User: The target is small ribosomal subunit protein uS19 from Ehrlichia ruminantium. Where does this antibody Fv sit on it?

Target sequence: MSRSIKKPPFCAPHVLRLVNKAIAQNKLNSIINIHSRSSVILNKFIGLTFGVYNGKTYVPVKVNDNMIGRKFGEFSPTRRYTGHVGDKKVSRK

Starting design: VH: QVQLVQSGAEVKKPGASVKVSCKAFGYTFTLHLIHWVRQAPGQGLEWVGWINPSTGITNYAQKFQGRVTMTRDTSISTAYMELSRLRSDDTAVYYCARTLPGDPALAIWGQGTMVTVSS VL: DIQMTQSPSSVSASVGDRVTIACRASESVGKYLNWYQQRPGKAPQLLIYAASNLASGVPSRFSGSGSGTDFTLTINSLQPEDFATYYCQQSFSDPETFGGGTKLEIK

A model of the two together, with the target as the first chain:
């Protein structure tokens, strides 16, 4: 088959509900805070700004066309404190 | 090759409406937002709003809410902006613009449509 | 709404000079800051996006820097064709807003 059978793109229902509420209330200028890092970014999200939780903060993500089909978590990296901030940078190059 | 071509200049009386068209060439019309930006003579740039051509979802600047309507016809790759209850201070050049791939910056601009509202 | 303040409002400079235009946002816009050039009678053209990236076809004498609230457009070695008005614009939060413009006059 030229197109494989893939799992349907997952977008958590609460993300869809928040977006639809913002549209209905004409509140598209506000940041939409979400925890669902595994939700797929949909075309209707273009131009909207999400605060994507990374375990510590909400990282602002303004959705553009190149993000469609990717997951929110890709744009809100989780960071590990290494304890070496005062030492030497990891990369010498 | 990628371009936006707008409808011609318009002269209107106060209280009338104007509908400006913006036809897209050379790209998939539904993949990028179309923004509308205006510029009064001798003045700076003022954002009016955007439309998502795929879904028809719009977002307007507050000062235009209730007077502006943005629409599109995907079958002819054309976006429209209609402004109603025109006043003399709506006299401006109206631009459509398309976002840059992968960034919200406005990379492709139409040539502009002069709308003159004369009393 | 995020207000964008440009300075100066106009500048006169000679060919070969270095010109710096400042743009300040009333609240953080991260790197979502763009610069446009508009020649008289023409549509704006994108120069710089995401604070520091040159748009396609823009000469390397143009550069952008900054993040958060303070941004700078620099033109190194000013050319006669650089006579224009320059606008910054934040694209972080709707309504997307423009600075008031800086008119560059070449002497």
């Amino acid at each position: 088959m030229s197109r494989s059978i893939k799992k349907p793109p997952f977008c958590a229902p609460h993300v869809l509900r928040l977006v639809n509420k913002a549209i209905a209330q004409n509140k598209l200028n506000s940041i939409i805070n979400i925890h669902s890092r595994s939700s797929v970014i949909l075309n209707k999200f273009i131009g909207l700004t999400f605060g994507v939780y990374n375990g510590k903060t909400y990282v602002p993500v303004k959705v553009n066309d190149n993000m469609i089909g990717r997951k929110f978590g890709e744009f809100s990296p989780t960071r590990r404190y290494t304890g070496h901030v005062g030492d030497k940078k990891v990369s010498r190059k | 090759q990628v371009q936006l071509v707008q409808s011609g200049a318009e002269v209107k009386k106060p209280g009338a409406s104007v509908k400006v068209s913006c036809k897209a060439f050379g790209y998939t019309f539904t993949l990028h937002l179309i923004h509308w930006v205006r510029q009064a003579p001798g003045q700076g740039l003022e954002w009016v709003g955007w439309i998502n051509p795929s879904t028809g979802i719009t977002n307007y600047a507050q000062k235009f809410q209730g007077r502006v309507t943005m629409t599109r016809d995907t079958s002819i790759s054309t976006a429209y902006m209609e402004l109603s209850r025109l006043r003399s201070d709506d006299t401006a050049v109206y631009y459509c613009a398309r976002t840059l791939p992968g960034d919200p910056a406005l990379a492709i601009w139409g040539q502009g449509t002069m709308v003159t509202v004369s009393s | 709404d995020i207000q964008m303040t440009q300075s100066p409002s106009s500048v006169s400079a000679s060919v070969g000079d270095r010109v710096t235009i400042a743009c300040r946002a009333s609240e953080s816009v991260g790197k979502y800051l763009n610069w446009y050039q508009q020649r008289p009678g023409k549509a704006p053209q994108l120069l710089i996006y995401a604070a520091s990236n040159l748009a396609s076809g823009v000469p390397s004498r143009f550069s952008g820097s900054g993040s958060g609230t303070d941004f700078t457009l620099t033109i190194n070695s000013l050319q006669p064709e650089d006579f224009a008005t320059y606008y910054c614009q934040q694209s972080f939060s709707d309504p997307e807003t423009f600075g008031g413009g800086t008119k560059l006059e070449i002497k």

Expert: It covers strand residues Gly47 to Thr49 and Pro60 to Val63, plus nearby helix and loop residues such as Asn29, Asn43 and Asp65. Every structure and binding outcome here is computed rather than measured. H: and L: mark the antibody's heavy and light chains, each numbered sequentially, and unprefixed residues are the target's.

User: Take H:Ser54 to Asn, H:Pro104 to Asn and L:Ser91 to Asn. H:Ser54 hydrogen-bonds to Asn43, H:Pro104 grazes Lys62, and the L:Ser91 backbone bonds to Lys62. Does this design become less sticky?

Expert: Yes, it is predicted to be far less sticky. No reliable binding pose emerges, so contacts cannot show which mutation is responsible. The starting design remains the current lead.

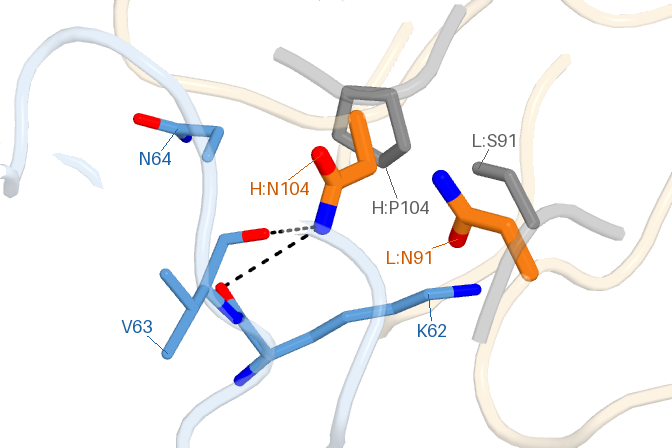
H:Pro104 to Asn and L:Ser91 to Asn with Lys62, Val63 and Asn64, showing old side chains in gray, new ones in orange and target residues in blue. The close-ups each come from a single predicted structure, whose polar contacts are dashed; the text counts only contacts that most of the models share.

User: L:Phe92 in CDR-L3 rests against Pro60. Is the L:Phe92 to Leu design a stronger binder?

Expert: Yes, slightly stronger in the prediction, and it becomes the current lead. Leucine keeps the Pro60 contact while its backbone hydrogen-bonds to Thr49 and Lys62. H:Pro104 and L:Tyr32 also gain contacts with Lys62. A smaller hydrophobic side chain may let the loop settle closer to the strands.

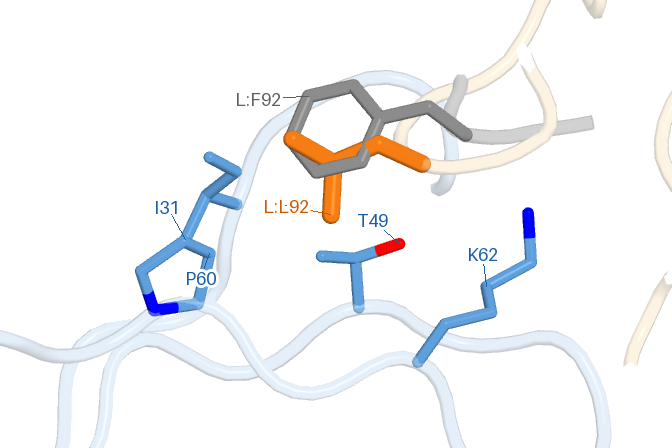
L:Phe92 to Leu, with Ile31, Thr49, Pro60 and Lys62.

User: Nearby, L:Asp94 touches Asn29 and forms a salt bridge with Lys62. Suppose L:Asp94 to Ser were present. Would the binder be poorer?

Expert: Yes, it is modelled as far poorer, with no dependable pose. Serine cannot supply the negative charge, which may matter in this version of the loop. The mutation is dropped.

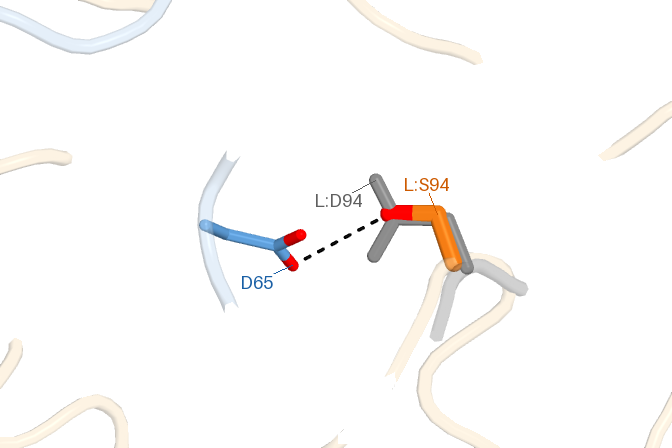
L:Asp94 to Ser with Asp65, the old binder overlaid on the new pose.

User: L:Ser91, also in CDR-L3, bonds to Lys62 through its backbone. With L:Ser91 to Asp, does the binder become less sticky?

Expert: No, it is predicted to be about equally sticky. The backbone bond persists, aspartate forms a salt bridge with Arg92, and H:Pro104 and L:Lys31 also reach the target's C-terminal end. These additions bring no clear benefit, so the current lead stands.

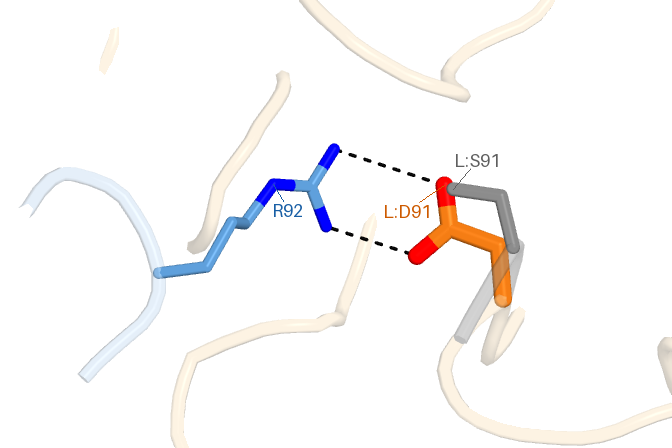
L:Ser91 to Asp, with the target's Arg92.

User: Back to L:Asp94, the partner of Asn29 and Lys62. Is the L:Asp94 to His design stronger?

Expert: No, its computed binding is far weaker, and its placement is uncertain. Histidine removes the negative charge and adds bulk, either of which could unsettle this loop. Aspartate stays.

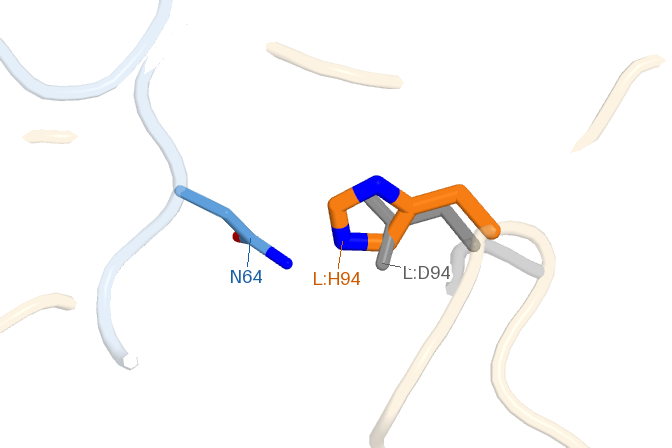
L:Asp94 to His with Asn64, the old binder overlaid on the new pose.

User: H:Pro104 lies against Lys62, L:Ser93 only brushes Thr49 and Lys62, and L:Asp94 contacts Asn29 and Lys62. Suppose H:Pro104 to Asn, L:Ser93 to Arg and L:Asp94 to Gly were present. Would the binder be poorer?

Expert: Yes, far poorer by prediction, so the set is not kept. Without a trustworthy pose, the effect of removing the acid cannot be separated from the other two changes.

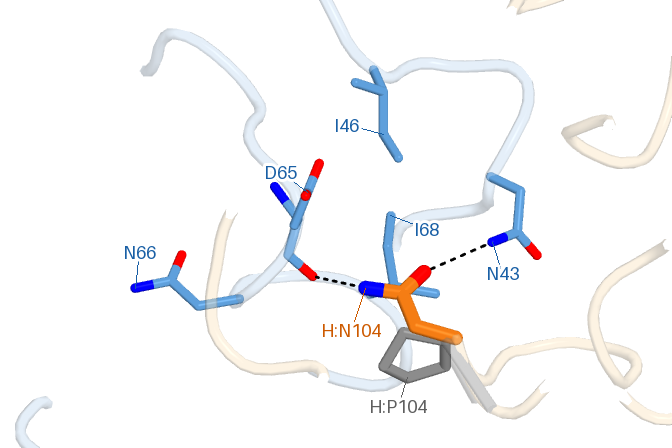
H:Pro104 to Asn with Asn43, Ile46, Asp65 and Asn66, the old binder overlaid on the new pose.

User: What about L:Ser93 to Arg alone, replacing that faint contact with Thr49 and Lys62? Is it a stronger binder?

Expert: Yes, it is predicted to be stronger and becomes the current lead, retaining L:Leu92. Arginine lies against Ile31 and forms no salt bridge, so the gain plausibly comes from its long carbon stem covering a hydrophobic residue beyond serine's reach.

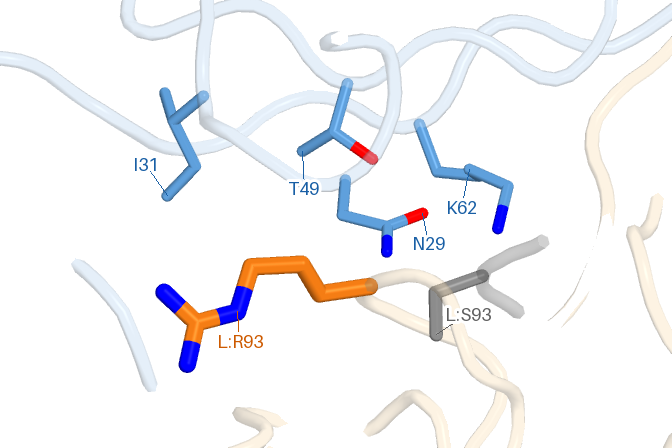
L:Ser93 to Arg, with Asn29, Ile31, Thr49 and Lys62.

User: In the current lead, H:Ser54 of CDR-H2 hardly reaches Asn43. With H:Ser54 to Asn, does the binder become less sticky?

Expert: No, modelled stickiness is about the same. Asparagine touches and hydrogen-bonds to Asn43, and the L:Leu92 backbone picks up a bond to Lys62. New polar bonds may only repay the cost of displacing water. Serine stays.

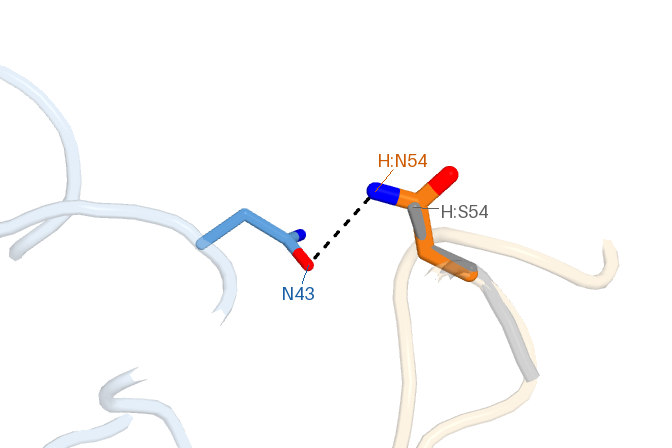
H:Ser54 to Asn, with Asn43.

User: H:Pro104 in CDR-H3 and the L:Ser91 backbone both meet Lys62, while L:Gly30 in CDR-L1 has no consistent contact. Suppose H:Pro104 to Asn, L:Gly30 to Tyr and L:Ser91 to Asn were present. Would the binder be poorer?

Expert: No, it is expected to be slightly better, and all three enter the current lead. H:Asn104 touches Lys62 and Asn64 and hydrogen-bonds to the Val63 backbone, which proline's side chain cannot do. L:Tyr30 rests on Pro60, L:Tyr32 gains a bond to the Pro60 backbone, and L:Asn91 keeps the backbone bond to Lys62. Fuller coverage of this strand probably helps, though no single mutation can take the credit.

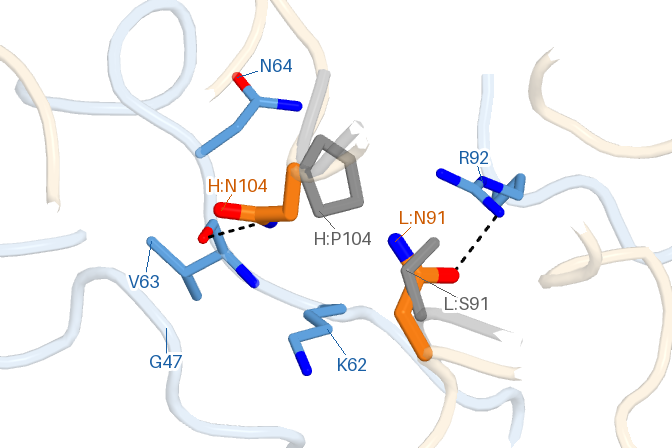
H:Pro104 to Asn and L:Ser91 to Asn, with Gly47, Lys62, Val63, Asn64 and Arg92.

User: H:Asn52 in CDR-H2 bonds to Asn43's side chain and backbone. L:Tyr32 lies against Pro60 and Lys62 and bonds to their backbones, and L:Asp94 still meets Asn29 and Lys62. With H:Asn52 to Tyr, L:Tyr32 to Phe and L:Asp94 to Gly, does the binder become less sticky?

Expert: Yes, far less sticky in the prediction, with no settled pose, so the current lead is unchanged. An amide, a hydroxyl and a charge leave their positions together, and any of those losses could contribute.

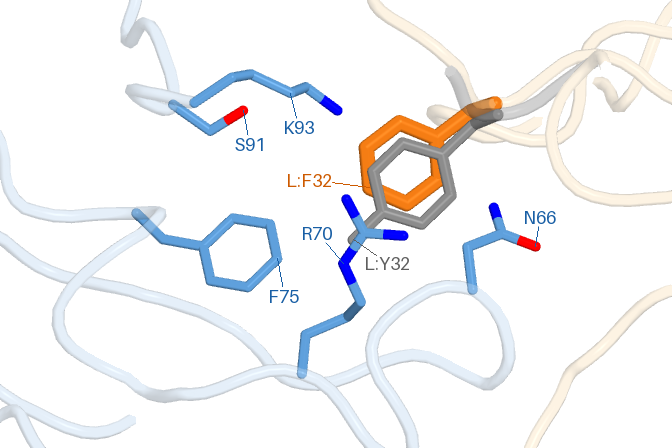
L:Tyr32 to Phe with Asn66, Arg70, Phe75, Ser91 and Lys93, the old binder overlaid on the new pose.

User: H:Asn59 in CDR-H2 touches Leu28 and hydrogen-bonds to Asn29. Is the H:Asn59 to Leu design stronger?

Expert: No, it is computed to be weaker and is set aside. Leucine still meets Leu28 but cannot make the Asn29 bond. Contacts from H:His32 to Asp65 and H:Thr55 to Lys44 also disappear, and new ones elsewhere with Asn26 and Asn29 apparently fail to compensate. This position seems to suit a polar group.

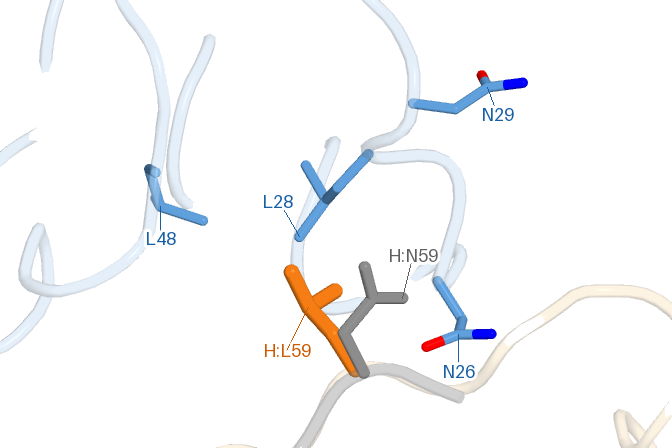
H:Asn59 to Leu, with Asn26, Leu28, Asn29 and Leu48.

User: H:Pro101 in CDR-H3 just skims Asp65 and Asn66. Suppose H:Pro101 to Ser were present. Would the binder be poorer?

Expert: No, it is predicted to be about as good as before. Serine is just as peripheral, which probably explains the tolerance. L:Tyr30 gains a contact with Lys93, while H:His32 loses Asp65 and H:Trp50 loses Gly47. Proline stays.

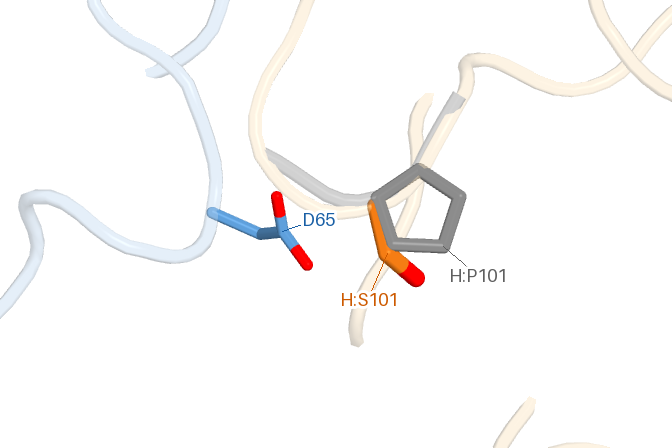
H:Pro101 to Ser, with Asp65.

User: L:Asp94 still touches Asn29 and pairs with Lys62. With L:Asp94 to Gly alone, does the binder become less sticky?

Expert: No, it is modelled as slightly stickier and becomes the current lead. Glycine gives up the salt bridge and only grazes Asn29. The H:Tyr60 backbone now bonds to Asn29 and H:Gln65 rests against Asn26, while H:His32 loses Asp65 and H:Asn104 loses Asn64.

Glycine's small size and flexibility may let the heavy chain settle closer while L:Glu96 still pairs with Lys62. Context seems to matter too: the design combining this glycine with H:Asn104 and L:Arg93 fares far worse without L:Tyr30 and L:Asn91. The serine and histidine designs also lack that pair.

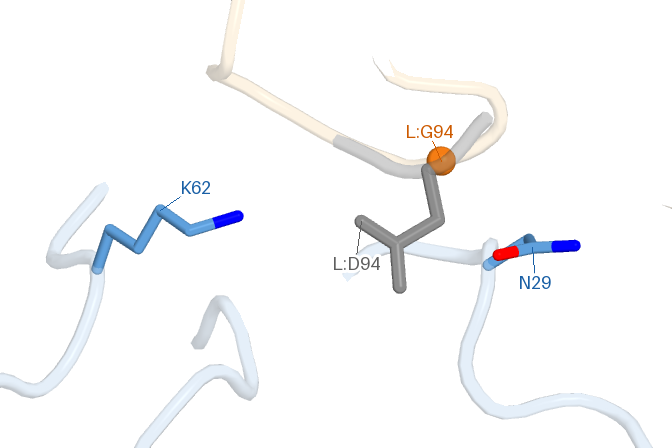
L:Asp94 to Gly, with Asn29 and Lys62.

User: The H:Gly102 backbone in CDR-H3 bonds to Asn64 and Asp65, L:Tyr32 holds Pro60 and Lys62, and L:Pro95 in CDR-L3 brushes Asn29. Is a design with H:Gly102 to Ser, L:Tyr32 to Gln and L:Pro95 to Asn stronger?

Expert: No, predicted binding is far weaker, with no convincing pose, and none is kept. Replacing glycine and proline could reshape two loops, and glutamine lacks tyrosine's ring, but these effects cannot be separated.

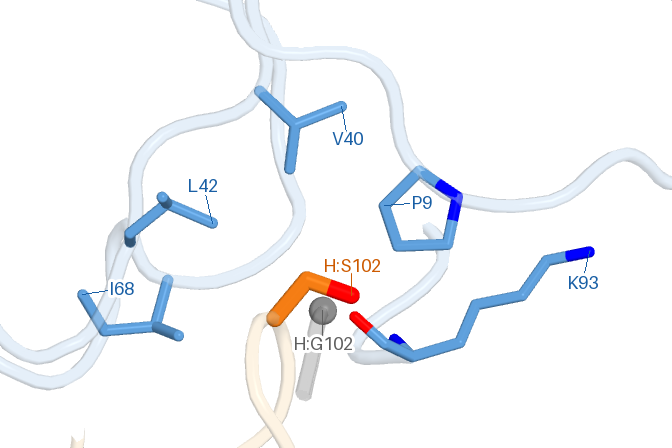
H:Gly102 to Ser with Pro9, Val40, Leu42, Ile68 and Lys93, the old binder overlaid on the new pose.

User: Which design is best overall?

Expert: The one carrying H:Pro104 to Asn, L:Gly30 to Tyr, L:Ser91 to Asn, L:Phe92 to Leu, L:Ser93 to Arg and L:Asp94 to Gly. It is predicted to bind far better than the start, with a confidently modelled interface.

Its sequence: VH: QVQLVQSGAEVKKPGASVKVSCKAFGYTFTLHLIHWVRQAPGQGLEWVGWINPSTGITNYAQKFQGRVTMTRDTSISTAYMELSRLRSDDTAVYYCARTLPGDNALAIWGQGTMVTVSS VL: DIQMTQSPSSVSASVGDRVTIACRASESVYKYLNWYQQRPGKAPQLLIYAASNLASGVPSRFSGSGSGTDFTLTINSLQPEDFATYYCQQNLRGPETFGGGTKLEIK

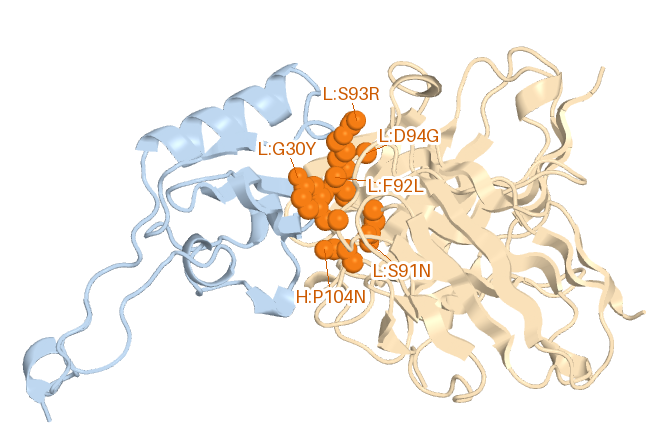
The whole final complex, with the target pale blue, the binder pale orange and side chains that differ from the start as orange spheres.

User: What does this target want from a binder?

Expert: The predictions favor close coverage of the strand from Pro60 to Val63. Aromatic L:Tyr30 and L:Tyr32 and the smaller hydrophobic L:Leu92 surround Pro60. L:Tyr32 and H:Asn104 offer hydrogen bonds to the strand's backbone, while Lys62 meets the L:Asn91 backbone and acidic L:Glu96. Nearby, Ile31 suits a long side chain such as L:Arg93.

On the heavy chain, the favored design keeps hydrophobic H:Leu33, H:Trp50 and H:Ile57 against Ile46, Leu48 and Ile23, respectively. It also keeps amides at H:Asn52 and H:Asn59 for Asn43 and Asn29, and the H:Gly102 backbone for Asn64 and Asp65.

The predictions disfavor leucine in place of H:Asn59, and changing H:Asn52 to Tyr together with L:Tyr32 to Phe. Extra polar contacts to Arg92 or Asn43 bring little. Replacing L:Asp94 calls for care, since it is favored only as glycine, with L:Tyr30 and L:Asn91 already present.